# Design review of a minibinder against a Chromatiaceae nuclease

The target is a nuclease from Chromatiaceae, an SNase domain-containing protein, and the binder is a 93-residue minibinder.

Target sequence: MTTTHRPREGKRPSLATLAVTLLLTWGWATASAGSPDTKTRHCRALKVLDGDSVVLSCSGKRIEVRLHCIDAPEKDQRPWANRSRSHLRRILPDRILMAPIEHDRFGRVVADLYSDTSKRQFINLEQVASGNAAVYRRYCSDPQFQRAERRAREAGRGIWSTPGLHQTPWRFRHNNRRGARSNAQ

Starting binder sequence: DPDDVVFDVIEADADLDDPDGDGDYYGRAIFRSDDGEHTHAAILYYDLDADPPTLTVTLAGDNEDDLRRFFRPLLRAVQRFARRILRRIRRRR

In silico complex, binder last:
Amino acid sequence: MTTTHRPREGKRPSLATLAVTLLLTWGWATASAGSPDTKTRHCRALKVLDGDSVVLSCSGKRIEVRLHCIDAPEKDQRPWANRSRSHLRRILPDRILMAPIEHDRFGRVVADLYSDTSKRQFINLEQVASGNAAVYRRYCSDPQFQRAERRAREAGRGIWSTPGLHQTPWRFRHNNRRGARSNAQ
Amino acid sequence: DPDDVVFDVIEADADLDDPDGDGDYYGRAIFRSDDGEHTHAAILYYDLDADPPTLTVTLAGDNEDDLRRFFRPLLRAVQRFARRILRRIRRRR
Repeated sequence: MTTTHRPREGKRPSLATLAVTLLLTWGWATASAGSPDTKTRHCRALKVLDGDSVVLSCSGKRIEVRLHCIDAPEKDQRPWANRSRSHLRRILPDRILMAPIEHDRFGRVVADLYSDTSKRQFINLEQVASGNAAVYRRYCSDPQFQRAERRAREAGRGIWSTPGLHQTPWRFRHNNRRGARSNAQ
Repeated sequence: DPDDVVFDVIEADADLDDPDGDGDYYGRAIFRSDDGEHTHAAILYYDLDADPPTLTVTLAGDNEDDLRRFFRPLLRAVQRFARRILRRIRRRR
């Protein structure tokens, strides 16, 4: 009977070297037409992924959240992506009121985020007002976002300081699929 | 036969930077069957500082029956994607 331990650092990629937890979620793109549970939830901020995506803990469950109404520069659109993420990280408080709206095509919760304080600072709107995200007009009818974007543009804030595709991340994604290494064909 | 279906990644995204130094990484993908009839999403969360290191996968689709029916071929495609993402993480560390 051998008790020899082999010192493996897990350098080779394999699912056998990781403990895998499988979570099943159903109802995503089509559920976006119908409202799921829209009750505001109290959450804790865990991580900022990019300028329009965060991870929250809500009732002990890890939830990836996409900020409703806004579209931040893509990670390849430097330095705008880094600045947008950094700004969101600075303004995102530890305690969040999360108002869910729908699920996106990746199964993320699309939501409005507010500080869980008496001020109720609207985090999505602050990203636009600071010039760290554009309004995603296809999915956003709230005129306060359009006003905030206009003010940010007129003041030359953030992404509005220099013309480019970083101001329209949806167009950057489209162009990237057409003319880049997407191999869409 | 559902088990013969092949899923390919049609859209993917990943957060492979670790500016917080906590060993947390994220991947996301949309998978579509080669006949175009079935589309499913996966979100991958890697916690490489855990003991043992963990991967959490969330699968989503149009409805539960479709997800269950095509679970095995979808899981194979997710597994290939997950290994690719893990290799990218290791190259950056």

At the starting site, the binder's sheet covers target L49, V55 and F106, among the charged target residues K47, R62, E64, R89, R105 and R108. The binder's fourth strand pairs with a largely hydrophobic target segment running from A19 to G27. All structures and binding effects described here are computed, not measured.

Mutant 1. D24F replaces an aspartate on the binder's second strand that lies against target K47, and T58N replaces a fourth-strand threonine resting on target L23. With both changes, predicted binding improves greatly over the start. F24 reaches target L49 as well as K47, while N58 keeps the L23 contact and hydrogen-bonds to target T25. Either the wider nonpolar contact or the hydrogen bond could be responsible. This mutant becomes the current lead.

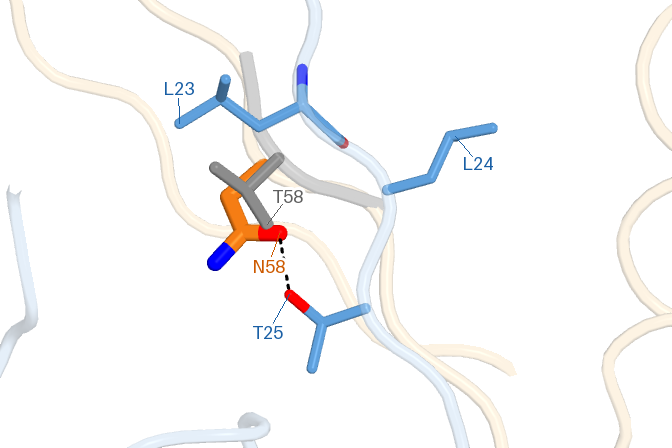
T58N beside target L23, L24 and T25, with the old side chain gray, the new one orange and target residues blue. Here and below, any dashes link polar atoms that lie close in one sampled model; the text follows the consensus of the predictions, so the two can differ.

Mutant 2. E11W replaces a first-strand glutamate that pairs with target R105 and touches F106. Y45R replaces a third-strand tyrosine that lies on target V55 and hydrogen-bonds to target E64. Against the current lead, this mutant's predicted binding is judged far worse. It cannot be placed reliably on the target, so its contacts are unknown. Plausibly, it suffers from losing a salt bridge and bringing positive charge near target R62.

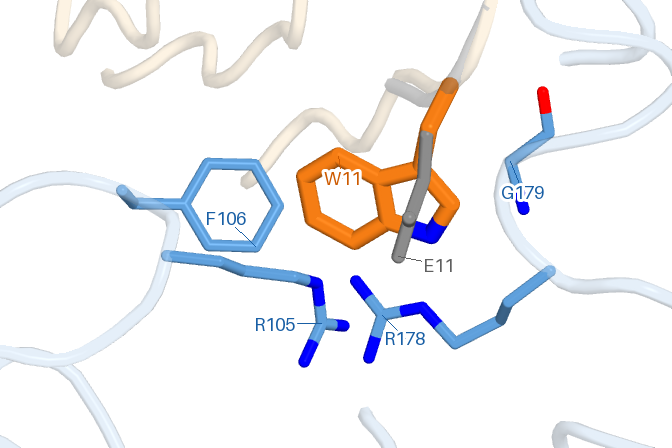
E11W laid onto the earlier design's pose, near target R105 and F106.

Mutant 3. D20M replaces a loop aspartate that forms salt bridges with target K47, R85 and R89, and R83K alters a helix residue that only grazes target L15. D20M with R83K — predicted call: far worse. No dependable binding geometry emerges. The lost charge at position 20 is the likelier cause, since methionine cannot pair with that basic cluster and R83K is conservative.

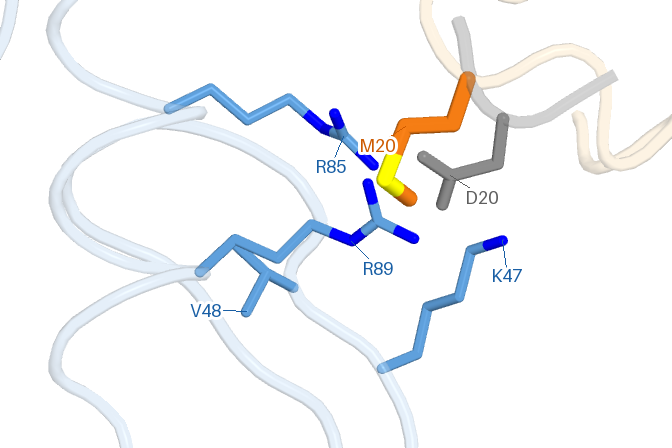
D20M laid onto the earlier design's pose, near target K47, R85 and R89.

Mutant 4. D20T puts threonine in place of the same aspartate, and F24Y adds a hydroxyl to the ring lying on target K47 and L49. If these changes were made, binding would probably be severely compromised. The mutant's position on the target is uncertain. A polar but neutral residue may be no substitute for the acid, although the added hydroxyl could also contribute.

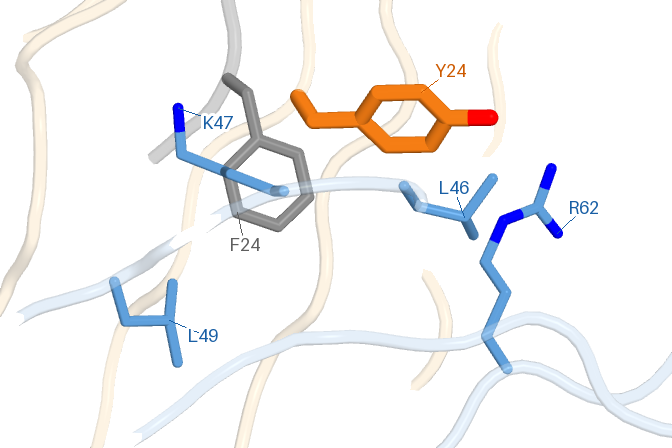
F24Y with target L46, K47, L49 and R62.

Mutant 5. P19W replaces a loop proline resting on target R85. R28T replaces a second-strand arginine that pairs with target E64 and lies along F106 and the like-charged R108. In the event of both changes, affinity will probably decrease sharply. There is no trustworthy model of the complex. Threonine is presumably too short to replace the arginine's contacts, and losing proline may reshape the loop that carries binder D20.

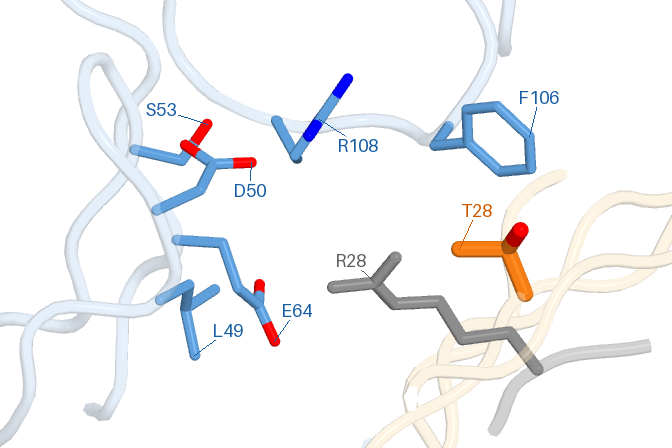
R28T with target L49, E64, F106 and R108.

Mutant 6. Y45F removes the hydroxyl that bonds to target E64 from the ring lying on target V55, and N63D alters a loop residue with no lasting target contact. With this pair, modelled binding improves greatly. F45 sits against target V55, R62 and E64. Elsewhere, binder D15 and D17 pair with target K75, as D17 leaves target R78 and binder N58 loses its bond to target T25. A plain ring may fit this patch better, or the extra negative charge may suit a basic target. Both changes pass into the current lead.

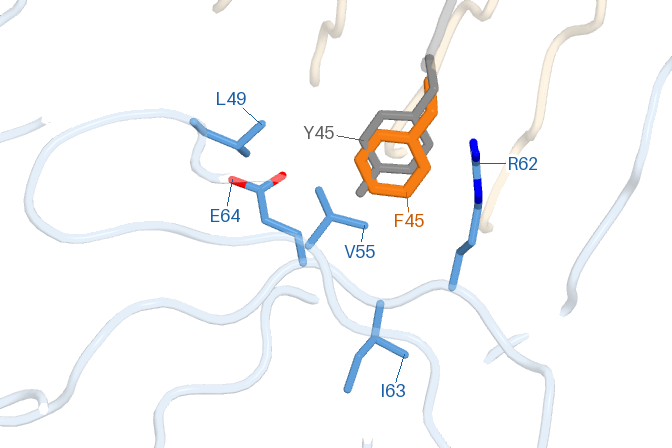
Y45F with target V55, R62, I63 and E64.

Mutant 7. On the third strand, A41Q replaces an alanine touching target F106, and D47N neutralizes an aspartate paired with target R62. N58M replaces an asparagine that touches target L23 and bonds to the backbone of target R62. Compared with the current lead, computed binding is much worse. Q41 reaches the backbone of target R105 and M58 stays on L23, but positions 47 and 58 both lose hold of R62. Binder I43 also leaves target F106 and G107, perhaps displaced by the bulkier Q41. These losses probably outweigh the new hydrogen bond.

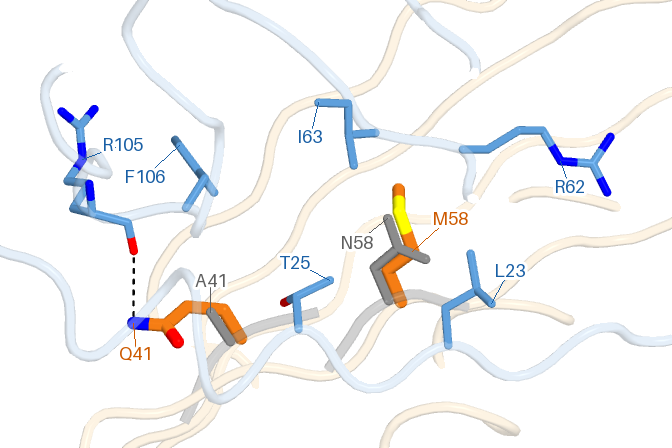
N58M and A41Q with target L23, R62, R105 and F106.

Mutant 8. I43Q replaces a third-strand isoleucine set against target F106, G107 and R108. N58R replaces the asparagine at target L23 and R62, and E64P replaces a binder helix glutamate bonded to target W26. All three together — predicted call: far worse. Q43 bonds to the target backbone at F106 and G107, R58 bonds to it at G107, and P64 still touches W26. Polar bonds may be poor compensation for the isoleucine's nonpolar fit, though no change is isolated.

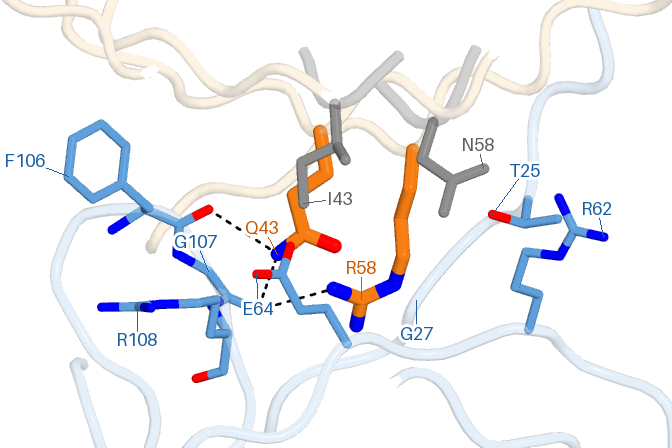
N58R and I43Q with target R62, F106, G107 and R108.

Mutant 9. E11F and R28Y put aromatic rings in place of the residues paired with target R105 and E64, respectively. Y46V alters a third-strand residue without a consistent target contact. If these changes were made, binding would probably be badly compromised. The mutant finds no reliable placement, plausibly because the salt bridges flanking target F106 are removed together.

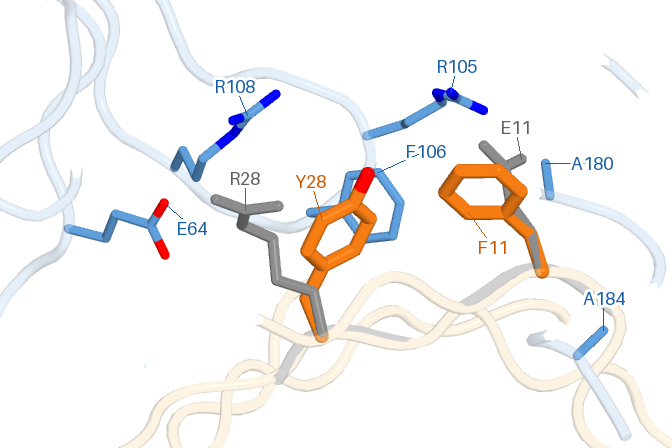
R28Y and E11F laid onto the earlier design's pose, near target E64, R105, F106 and R108.

Mutant 10. L16E replaces a loop leucine that brushes target K75, and G61V replaces a fourth-strand glycine with no stable target contact. In the event of this pair, affinity will probably fall steeply. The bound arrangement is uncertain, and the old contacts do not explain the result. An effect on the binder's own shape is possible.

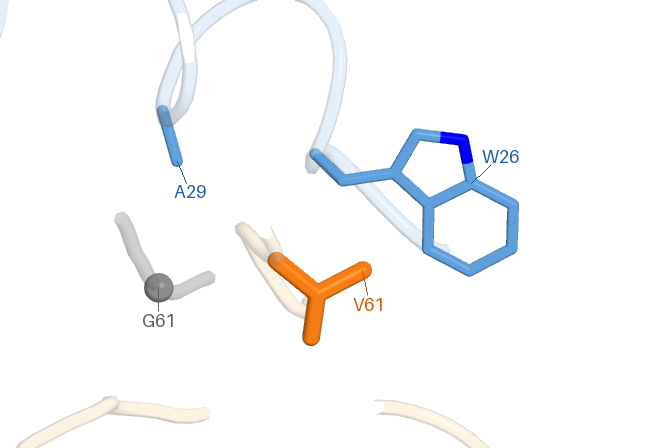
G61V laid onto the earlier design's pose, near target W26 and A29.

Mutant 11. On the second strand, Y26V shrinks a tyrosine lying on target L49, and G27V replaces a glycine with no regular target contact. L55Q replaces a fourth-strand leucine whose backbone pairs with target A19 and T21. With these changes, predicted binding improves. The binder shifts: V26 keeps L49, and the Q55 backbone pairs with target L23. Binder F24 moves from target L49 to V55, binder F45 gains target I63, and binder T54 bonds to target R62. Valine favors strands and may steady the sheet, but the altered strand pairing could matter too. All three changes join the current lead.

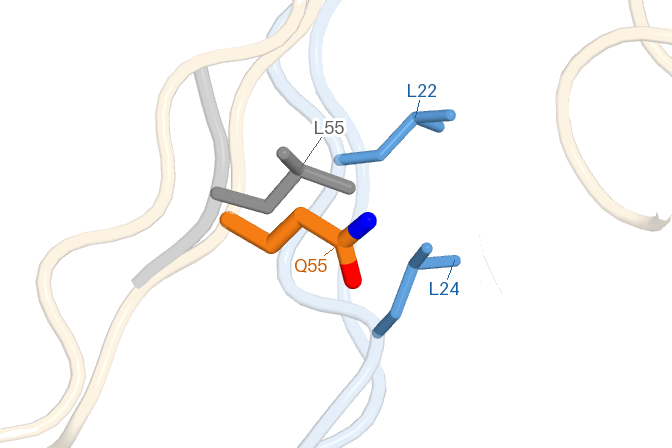
L55Q near target L22 and L24, with the old binder laid onto the new pose.

Mutant 12. D20L replaces the aspartate held by target K47, R85 and R89, and R28K shortens the arginine lying on target E64, F106 and R108. Set against the current lead, this mutant's modelled binding is judged far worse. In a shifted pose, K28 keeps the salt bridge to E64 and the contact with F106, while L20 merely skims R85 and R89. The missing acid again looks the likelier cause, although lysine also gives up the R108 contact.

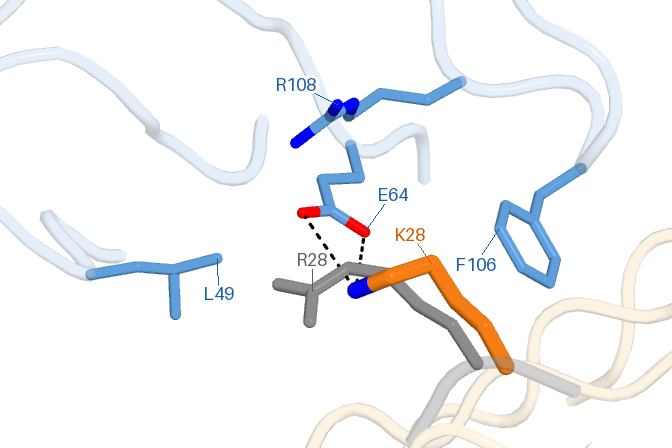
R28K with target L49, E64, F106 and R108.

Mutant 13. Q55L restores leucine where the binder backbone pairs with target L23, and T56E replaces the neighboring threonine, which bonds to target R62. Q55L with T56E — predicted call: no real difference. The binder moves, with L55 resting on target L22 and E56 forming a salt bridge to target R62, while binder T54 loses its bond to that arginine. Gains and losses may cancel, and glutamine seems dispensable at position 55, at least alongside E56. The current lead is retained.

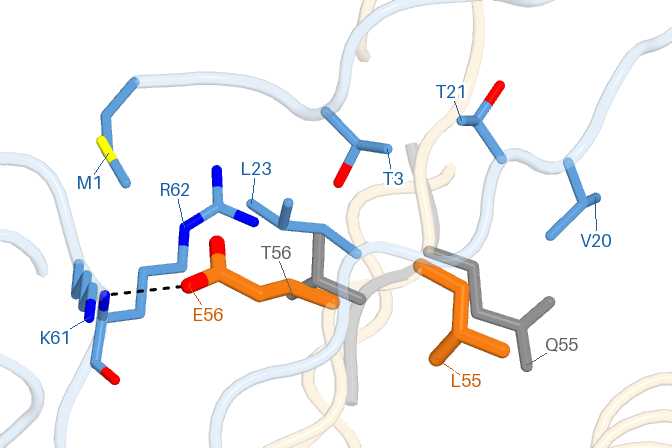
Q55L and T56E near target T21, L23 and R62, with the old binder laid onto the new pose.

Mutant 14. R28Y replaces the arginine paired with target E64, and I43Q replaces the isoleucine on target F106, G107 and R108. If both were made, binding would probably be greatly weakened. In an altered pose, Y28 keeps the arginine's neighbors but offers target E64 a hydrogen bond in place of a salt bridge. Q43 bonds to the target backbone at F106 and G107, and binder T54 and T56 release target R62. As in mutant 8, new hydrogen bonds seem not to repay what they replace.

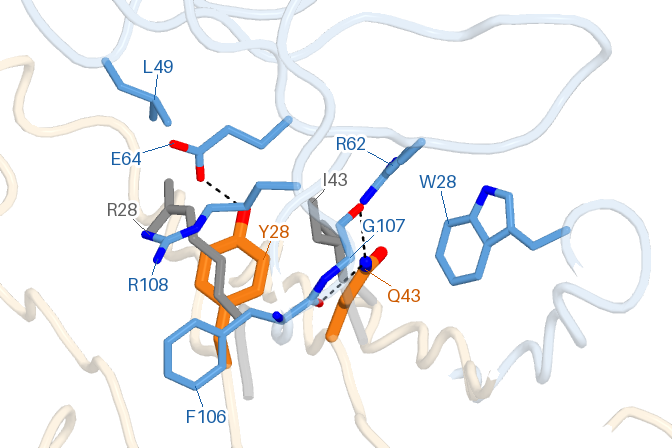
R28Y and I43Q with target E64, F106, G107 and R108.

Mutant 15. E11K reverses the charge paired with target R105, and L59F enlarges a fourth-strand leucine in slight contact with target V20. In the event of these changes, affinity will probably decrease. The binder repositions, with K11 against target R105 and F106, and F59 only grazing target W26, G27 and W28. Trading attraction to R105 for repulsion is the simplest explanation.

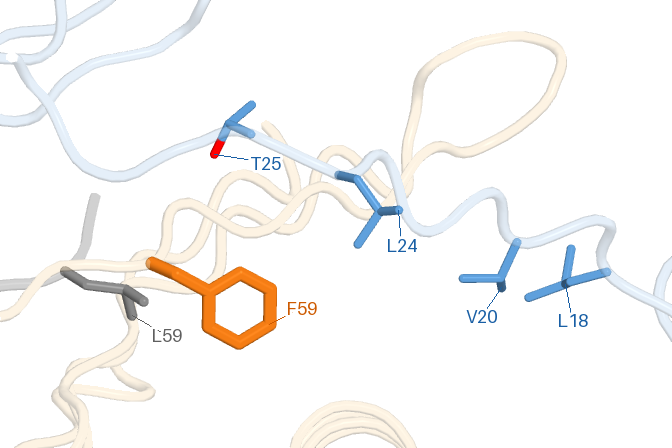
L59F with target L18, V20, L24 and T25.

Mutant 16. E11Q neutralizes the glutamate paired with target R105, while G61V on the fourth strand and R68V in the helix replace residues with no persistent target contact. With these changes, predicted binding weakens. The pose moves, with Q11 hydrogen-bonding to target R105 and touching F106, and V61 brushing target S32. The neutral amide probably holds R105 less well than the acid, though either valine may share responsibility.

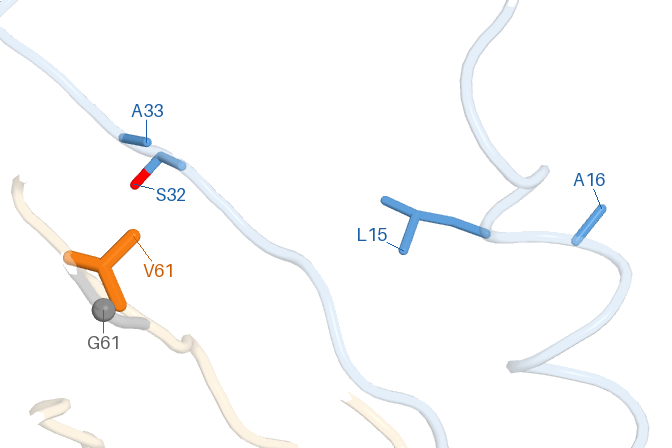
G61V with target L15, A16, S32 and A33.

The best design overall is mutant 11, which is predicted to bind far better than the start. It carries D24F, Y26V, G27V, Y45F, L55Q, T58N and N63D.

Final binder sequence: DPDDVVFDVIEADADLDDPDGDGFYVVRAIFRSDDGEHTHAAILFYDLDADPPTQTVNLAGDDEDDLRRFFRPLLRAVQRFARRILRRIRRRR

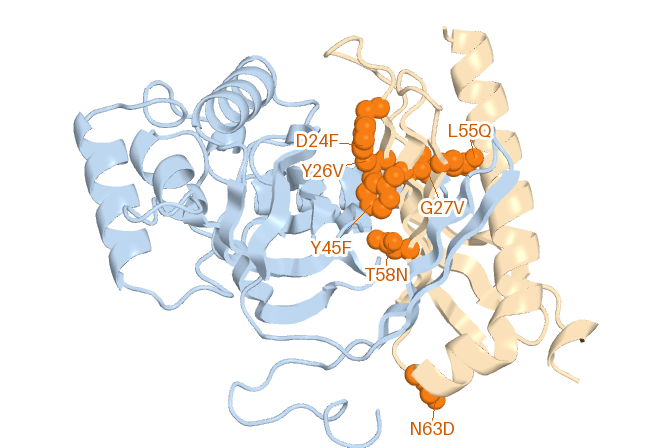
The whole final complex, with the target pale blue, the binder pale orange and side chains that differ from the start as orange spheres.

The predictions favor a binder with a largely nonpolar sheet face bordered by acids. On that face, they favor phenylalanines at binder positions 24 and 45 around target V55, a hydrophobic residue at 26 on target L49 (valine suffices), and binder I30, A41 and I43 against target F106. Binder R28 supplies the positive charge for target E64. Around the border, binder D20 meets target K47, R85 and R89, binder E11 meets target R105, binder D15 and D17 meet target K75, and binder D47 meets target R62. The fourth strand adds backbone pairing with the target's hydrophobic segment, plus polar side chains at 54, 56 and 58 that bond to target R62.

The predictions disfavor removing the acids at binder positions 11 and 20, replacing R28, or putting glutamine at 43. Each of these recurs among mutants with weaker computed binding, as do valine at 61 and long side chains at 58. Evidence against enlarging A41, neutralizing D47 or placing arginine at 45 is thinner. Because every mutant combines changes, these preferences are inferred from patterns and none is established by a single substitution.